The starting design was a 125-residue nanobody (VHH) modeled against a DUF910 family protein from Bacilli.

Target sequence: MKTVYDVRQLLKKYGTFVYTGDRIGDIELMEMEIDDLFSYKFIHQDDYTFAKLILRKERTRLSRREEKW

Starting nanobody sequence: QVQLQESGGGLVQPGGSLRLSCAASGLTFSTYLIGWFRQAPGKEREFVAMILLSDGFTDYADSVKGRFTISRDNGKNTVYLQMDSLKPEDTAVYYCAALRRVERGGYYLYKIDSWGQGTQVTVSS

Predicted structure:
């Protein structure tokens, strides 16, 4: 797991499709949904840690650019 | 209550084609999408393709882009998956799923509401 695309595929695998029209909004929802998957025991610590790191890095990158999607 | 019935699976040669159908009932087009998923023996279920029923927006897994096409027929409440250029790796049980729109954090996302029973696709070399 290395990219935001991979995190989207993980969420889709468990039946969650994030489509907000806002790139930062997508990232924020994906973080919440990843937290839920981990709390419900659907994903293990490794996937959780990698997913959260990937999303946090992307949020930081987008905040520095202030882009709207 | 949402009900889904898949059909169209079968045995096909590599390079061949199949069309899967998902007959759906009891759903509201403005708040649902239909997705296709597949599960090969000994593997986890994976996303294949989806279509938003409200406007026809589609998305695909990278592994099937350019080979599979999802479409709909609103007059019959049926969603199709046209599978072309089939490979042995495409062998799996294919499931359709209805996903319902939910609100979180002031935005909408889609979550699994119902699964079909599955239909077997076998691509033999």
């Amino acid at each position: 797991m290395k990219t935001v695309y991979d995190v989207r595929q993980l969420l889709k695998k468990y039946g969650t499709f994030v489509y907000t029209g806002d790139r930062i909004g997508d990232i924020e929802l994906m973080e919440m949904e990843i937290d839920d998957l981990f709390s419900y025991k659907f994903i293990h610590q490794d996937d959780y840690t990698f997913a959260k790191l990937i999303l946090r890095k992307e949020r930081t990158r987008l905040s520095r650019r202030e882009e709207k999607w | 209550q949402v009900q889904l019935q898949e059909s169209g699976g079968g045995l096909v040669q590599p390079g061949g084609s199949l069309r899967l159908s998902c007959a759906a009932s009891g759903l509201t087009f403005s708040t649902y999408l239909i997705g296709w998923f597949r599960q090969a023996p000994g593997k986890e279920r994976e996303f294949v393709a989806m279509i938003l029923l409200s406007d026809g927006f589609t998305d695909y897994a990278d592994s099937v882009k350019g080979r599979f096409t999802i479409s709909r027929d609103n007059g019959k409440n049926t969603v199709y998956l046209q599978m072309d250029s089939l490979k042995p790796e495409d062998t799996a049980v294919y499931y359709c799923a209805a996903l319902r729109r939910v609100e979180r954090g002031g935005y909408y996302l889609y979550k699994i509401d119902s699964w079909g029973q599955g239909t077997q696709v076998t691509v033999s070399s």

All structures and binding outcomes were computed, and none was tested by experiment. Residues are numbered sequentially along each chain, rather than by an antibody scheme.

The nanobody sat across a target loop and the neighboring helices. Its framework residues Phe37 and Phe47, with Met50 of CDR2 and Leu99 of CDR3, surrounded Phe17 in that loop, while its Leu52 lay against target Tyr19. CDR3 ran alongside the loop, pairing the backbones of Tyr110 and Ile112 with those of target Phe17 and Gly15. On the helical side, binder Arg104 and Lys111 met the target's acidic Glu33, and Arg104 also reached Asp36. Elsewhere, binder Glu44 and Asp59 formed salt bridges with target Lys13 and Lys12, respectively. Each round edited the current lead, initially this design, and was judged against it.

In round 1, with Asp59Ala and Arg104Leu, the complex was predicted to be less stable than the starting one. Asp59 in CDR2 had paired with target Lys12, while Arg104 in CDR3 had rested on target Leu29, Met32 and Glu33 and formed salt bridges with Glu33 and Asp36. Neither replacement carries a charge, and the variant could not be placed reliably on the target. The shares of the two edits could not be separated, and both were discarded.

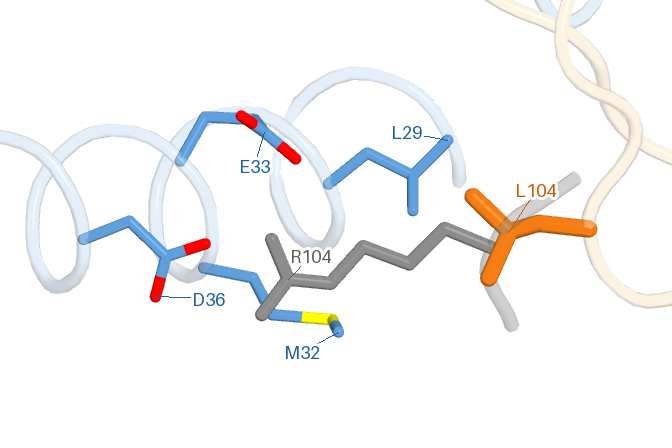
Arg104Leu beside target Leu29, Met32, Glu33 and Asp36, with the old side chain in gray, the new one in orange and target residues in blue. Here and below, any dashes link polar atoms that lie close in one sampled model; a bond that most other predictions lack is treated as absent in the text.

In round 2, the Met50Ala and Leu52Tyr variant was, all told, expected to bind more strongly. Within CDR2, the small Ala50 only grazed target Phe17, where methionine had packed, but binder Leu33 now met that ring. Tyr52 kept the contact with target Tyr19, and its aromatic face may have suited that partner better than leucine did. Neither edit was tested alone, and the pair became part of the current lead.

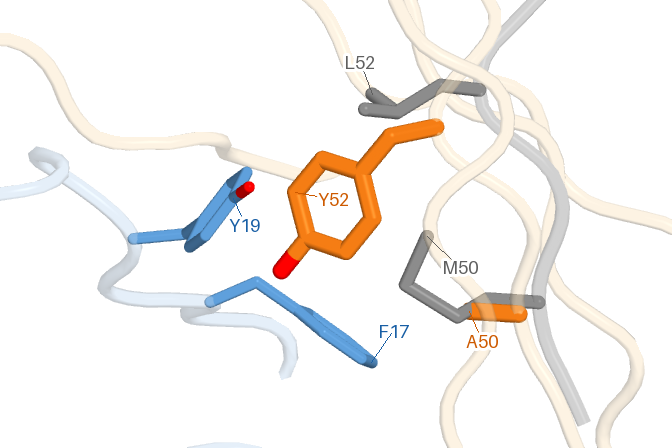
Leu52Tyr and Met50Ala with target Phe17 and Tyr19.

Round 3 introduced Tyr107Glu and Tyr110Arg into CDR3, and the computed outcome was a large decline in binding. Tyr107 had lain against target Thr20, Gly25 and Leu29, and Tyr110 had supplied a backbone hydrogen bond to Phe17. No dependable pose emerged. A glutamate near the target's Asp22 and Glu28 could have been repelled, although the loss of either aromatic ring might also have mattered. The lead was unchanged.

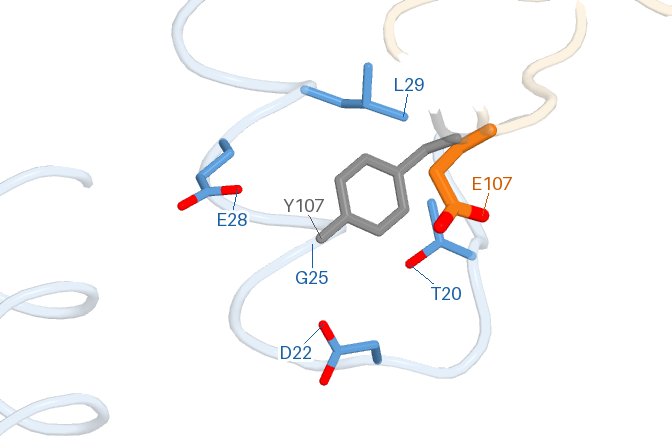
Tyr107Glu with target Thr20, Asp22, Gly25, Glu28 and Leu29.

In round 4, Phe57Pro was predicted to reduce affinity relative to the current lead. In that lead, Phe57 of CDR2 packed against target Tyr19, whereas proline made no lasting contact with the target. The cost probably came from removing an aromatic partner for Tyr19, and perhaps from proline's restriction of the backbone. Phe57 was retained.

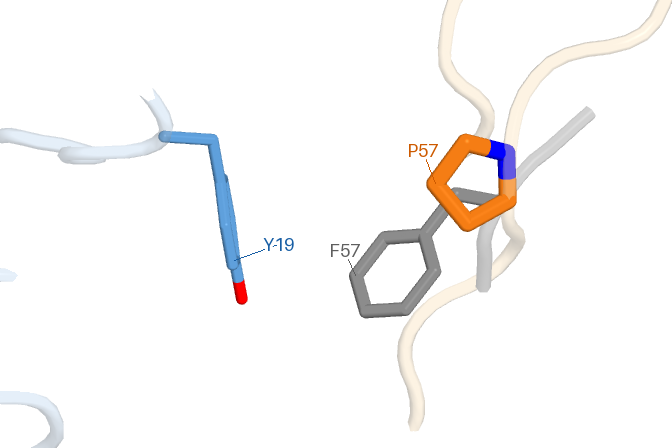
Phe57Pro with target Tyr19.

In round 5, the Arg104Ile variant showed greatly reduced binding in the model. With no accompanying edit, this result could be assigned to position 104. Arginine had laid its long chain over target Leu29 and Met32 while its charged tip engaged Glu33 and Asp36. Isoleucine offers hydrophobic surface without that reach or charge, which plausibly explains why no reliable pose was found. The edit was dropped.

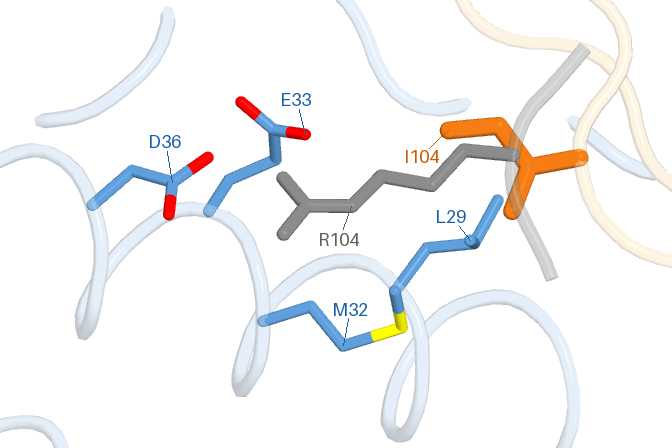
Arg104Ile with target Leu29, Met32, Glu33 and Asp36.

For Tyr52Glu with Arg104Ala, in round 6, the predicted effect on binding was unfavorable. Glutamate replaced a ring that had packed on target Tyr19, and alanine removed nearly all of the side chain that had reached Glu33 and Asp36. The binding mode became uncertain. Losing the arginine could have sufficed, so little was learned about Glu52, and neither edit was kept.

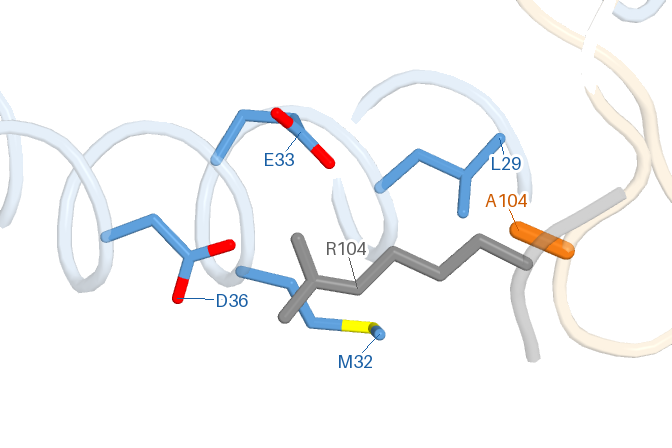
Arg104Ala with target Leu29, Met32, Glu33 and Asp36.

In round 7, carrying Phe57Tyr and Arg104Tyr, the modeled complex appeared far less stable than that of the current lead. The first edit merely added a hydroxyl to the ring beside target Tyr19. The second put a neutral ring in place of the charge facing Glu33 and Asp36, making it the likelier cause, though the variant gave no trustworthy pose in which to check. Both were set aside.

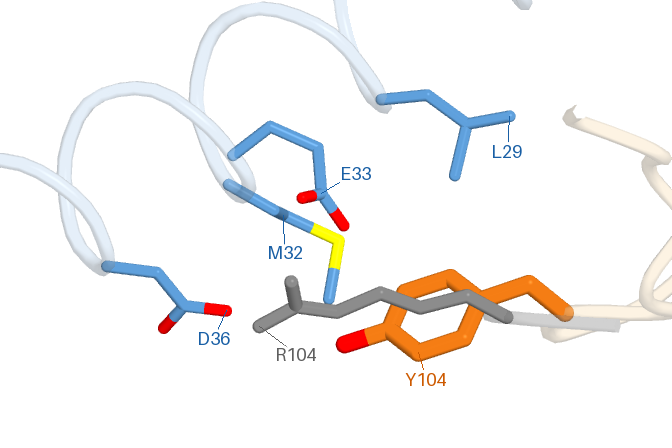
Arg104Tyr with target Leu29, Met32, Glu33 and Asp36.

In round 8, the Tyr107Arg variant was on balance predicted to bind the target more strongly. Tyrosine at this CDR3 position had packed on target Thr20, Gly25 and Leu29. Arginine kept the contacts with Thr20 and Gly25 and added salt bridges to Asp22 and Glu28. The gain likely arose because a long, positive side chain could both pack and engage acids that tyrosine had left unpaired. This variant became the current lead.

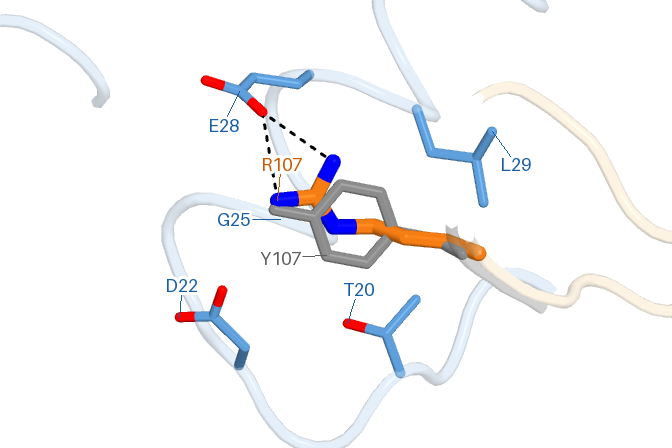
Tyr107Arg with target Thr20, Asp22, Gly25, Glu28 and Leu29.

Round 9 combined Asp55Phe and Leu109Tyr, and the computed outcome was a decline in binding. In CDR3, Tyr109 preserved leucine's packing on target Val18, Leu29 and Glu33, reached Thr16 and hydrogen-bonded to Glu33. In CDR2, however, Phe55 made no consistent contact, where aspartate had brushed target Tyr19. Binder Tyr52 and Phe57 also left Tyr19, and binder Lys111 lost its hydrogen bond to Thr16. These losses seemed to outweigh the local gains, and the pair was discarded.

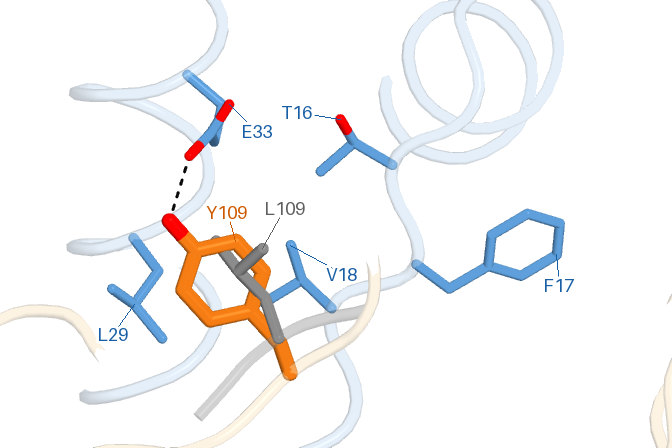
Leu109Tyr with target Thr16, Phe17, Val18, Leu29 and Glu33.

In round 10, Arg104Gln together with Tyr108Lys was predicted to reduce affinity sharply. Tyr108 in CDR3 had only skimmed target Tyr19, Thr20 and Leu29. Glutamine at 104 can donate hydrogen bonds but cannot form arginine's salt bridges with Glu33 and Asp36, and a new positive charge at 108 evidently did not compensate. The complex was left without a well-defined pose, and the lead stood.

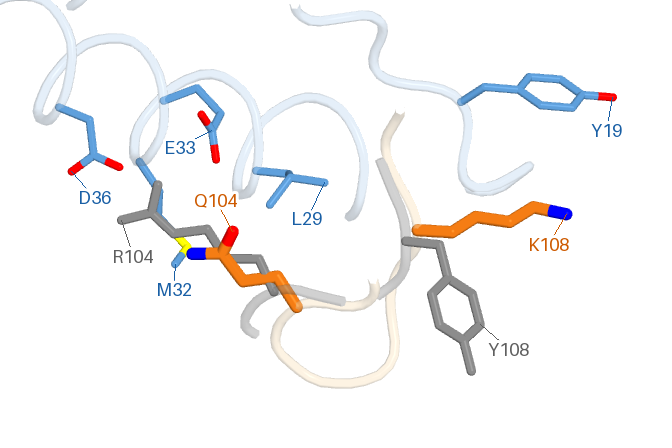
Arg104Gln and Tyr108Lys with target Tyr19, Leu29, Met32, Glu33 and Asp36.

In round 11, the variant with Tyr52Gln and Leu109Phe showed reduced predicted binding. Phe109 added target Thr16 to leucine's contacts, but Gln52 no longer held Tyr19. Binder Leu33 and Asp59 met Tyr19 instead, while binder Arg107 lost its packing on Thr20. As in round 9, a ring at 109 coincided with Tyr19 losing its partner at 52, so either edit could have contributed. Neither was carried forward.

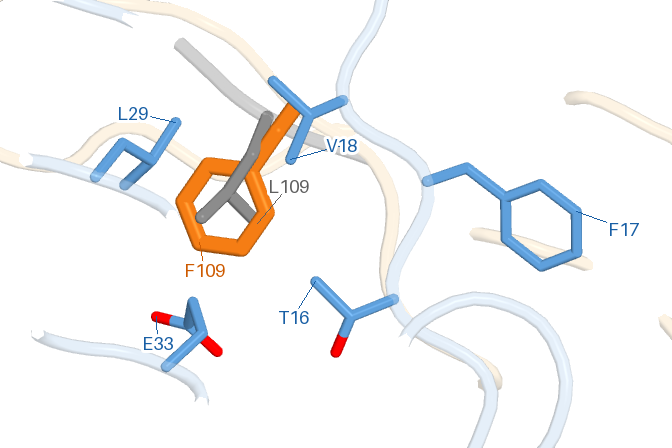
Leu109Phe with target Thr16, Phe17, Val18, Leu29 and Glu33.

For Asp55Leu with Arg104Tyr, in round 12, the modeled effect on binding was strongly unfavorable. Asp55 had made only a glancing contact with target Tyr19, whereas Arg104 had been paired with Glu33 and Asp36. The variant could not be positioned with confidence, echoing round 7 and again suggesting that a ring could not stand in for the arginine. Both edits were dropped.

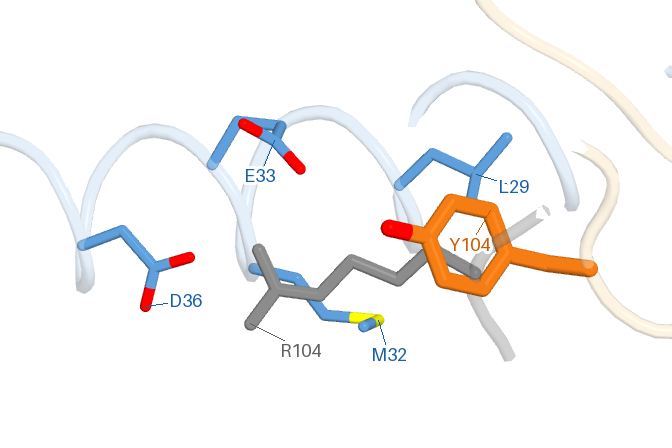
Arg104Tyr with target Leu29, Met32, Glu33 and Asp36.

In round 13, carrying Tyr110Ile alone, the complex was predicted to be much less stable. Ile110 kept the backbone hydrogen bond to target Phe17 and also packed on that residue, while framework Phe37 and Glu44 gained contacts with target Gly15 and Tyr14. Yet binder Tyr52 and Phe57 came away from Tyr19, and Lys111 lost its hydrogen bond to Thr16. The tyrosine may have helped set how the nanobody sat, though the contacts did not fully explain so large a drop. Tyr110 was retained.

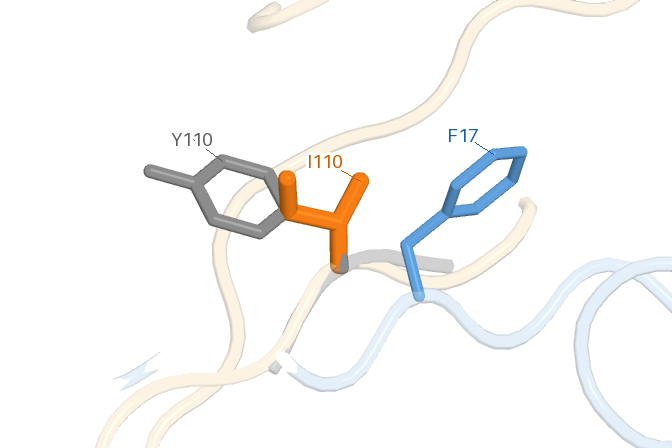
Tyr110Ile with target Phe17.

In round 14, the Asp59Ser and Leu109Phe variant was, overall, expected to bind far more weakly. Serine removed the charge that had paired with target Lys12, phenylalanine enlarged the side chain against Val18, Leu29 and Glu33, and no convincing pose resulted. Phe109 had been compatible with a defined pose in round 11, which pointed toward the lost salt bridge without proving it responsible. The lead was unchanged.

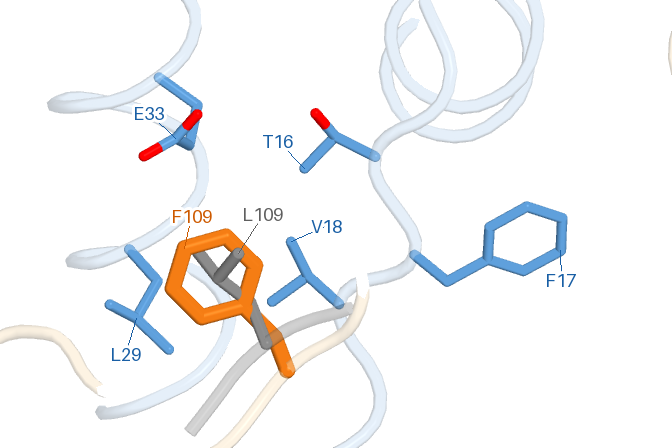
Leu109Phe with target Thr16, Phe17, Val18, Leu29 and Glu33.

Round 15 made two changes in CDR3, Leu99Pro and Ile112Ser, and predicted binding declined. Pro99 still packed on target Phe17. Ser112 kept the backbone hydrogen bond to Gly15 but lacked isoleucine's packing there. Binder Lys111 also lost hold of target Thr16, and Phe57 of Tyr19. Less hydrophobic cover or an altered CDR3 shape could have been responsible, and the pair was discarded.

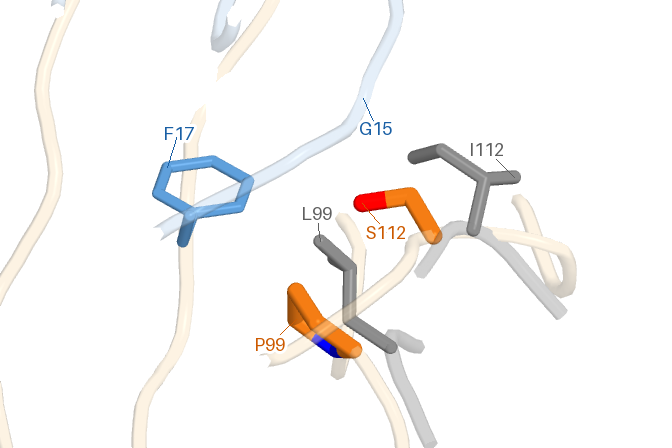
Ile112Ser and Leu99Pro with target Gly15 and Phe17.

In round 16, Leu99Lys with Arg104Tyr was predicted to lower affinity greatly relative to the current lead. Lysine brought a charge to a position that had packed on the nonpolar ring of target Phe17, and tyrosine again removed the salt bridges to Glu33 and Asp36. Either could have been costly, and the lack of a reliable pose left their roles unresolved. Neither was kept.

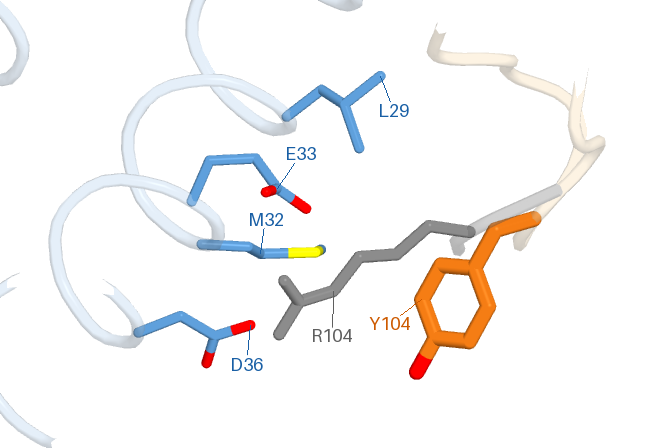
Arg104Tyr, with the variant laid onto the earlier design's pose, beside target Leu29, Met32, Glu33 and Asp36.

In round 17, the Ala50Leu and Glu103Ser variant showed greatly improved binding in the model. Leu50 packed on target Phe17, which alanine had scarcely reached. Binder Ile112 joined it there, and Asp55 packed on and hydrogen-bonded to Tyr19, although Lys111 lost contact with Thr16 and Glu44 its packing on Lys13. Position 103 in CDR3 made no persistent contact before or after. Fuller enclosure of Phe17 was a plausible explanation, but removing a negative charge next to Arg104 might also have helped. Both edits entered the current lead.

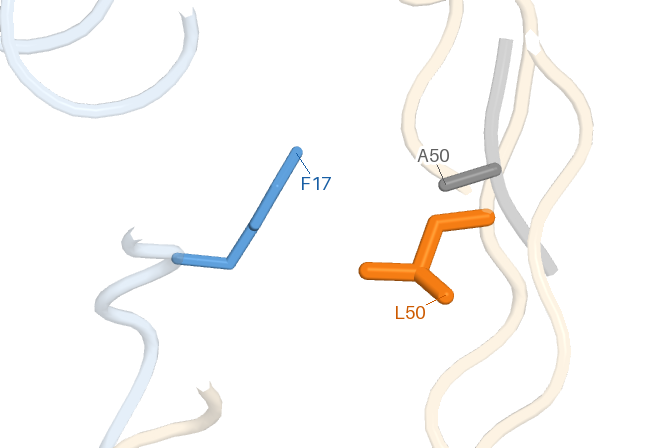
Ala50Leu with target Phe17.

For Arg104Asn with Arg107Ser, in round 18, the computed effect on binding was strongly unfavorable. Short, neutral side chains replaced the arginines that had paired with target Glu33 and Asp36 and with Glu28, respectively, and that had both packed on Leu29. No dependable pose was obtained, consistent with CDR3 relying on long, positive side chains here. The edits were discarded.

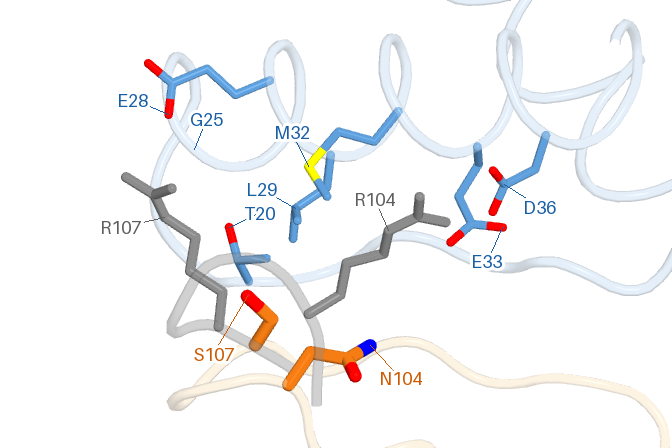
Arg107Ser and Arg104Asn with target Thr20, Gly25, Glu28, Leu29, Met32, Glu33 and Asp36.

The best design overall was that of round 17, which differed from the start by Met50Leu, Leu52Tyr, Glu103Ser and Tyr107Arg. It was predicted to bind far more strongly than the starting nanobody, and its interface was modeled with confidence.

Final nanobody sequence: QVQLQESGGGLVQPGGSLRLSCAASGLTFSTYLIGWFRQAPGKEREFVALIYLSDGFTDYADSVKGRFTISRDNGKNTVYLQMDSLKPEDTAVYYCAALRRVSRGGRYLYKIDSWGQGTQVTVSS

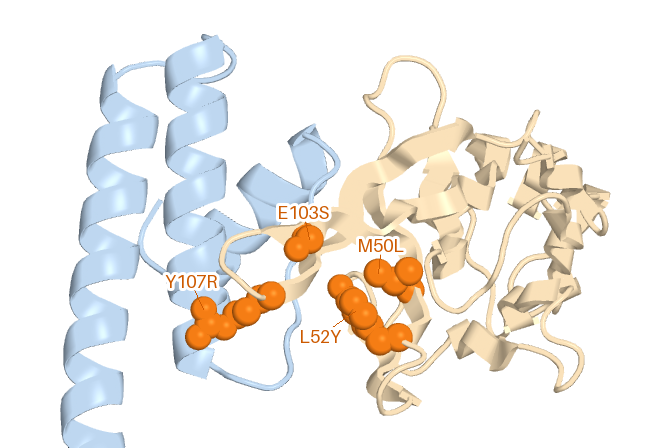
The whole final complex, with the target in pale blue, the binder in pale orange and the side chains that differ from the start as orange spheres.

Against this target, the predictions favor long, positive side chains facing the acidic helical surface. Binder Arg104 paired with Glu33 and Asp36, and every variant lacking it lost a reliable pose. Arg107 improved on tyrosine by itself and, in the best design, remained paired with target Glu28. On the basic side, the predictions lean toward keeping binder Asp59 opposite Lys12, although it was never edited alone.

At the target loop, the predictions favor hydrophobic enclosure of Phe17, provided by binder Phe37, Phe47, Leu50, Leu99 and Ile112, and aromatic partners for Tyr19 at binder positions 52 and 57. They also favor retaining Tyr110, whose backbone bond alone did not account for its value. They argue against neutral replacements at 104, proline at 57 and, less certainly, an acid at 107 or a ring in place of Leu109. Added local contacts did not improve predicted binding when Tyr52 and Phe57 lost their hold on target Tyr19.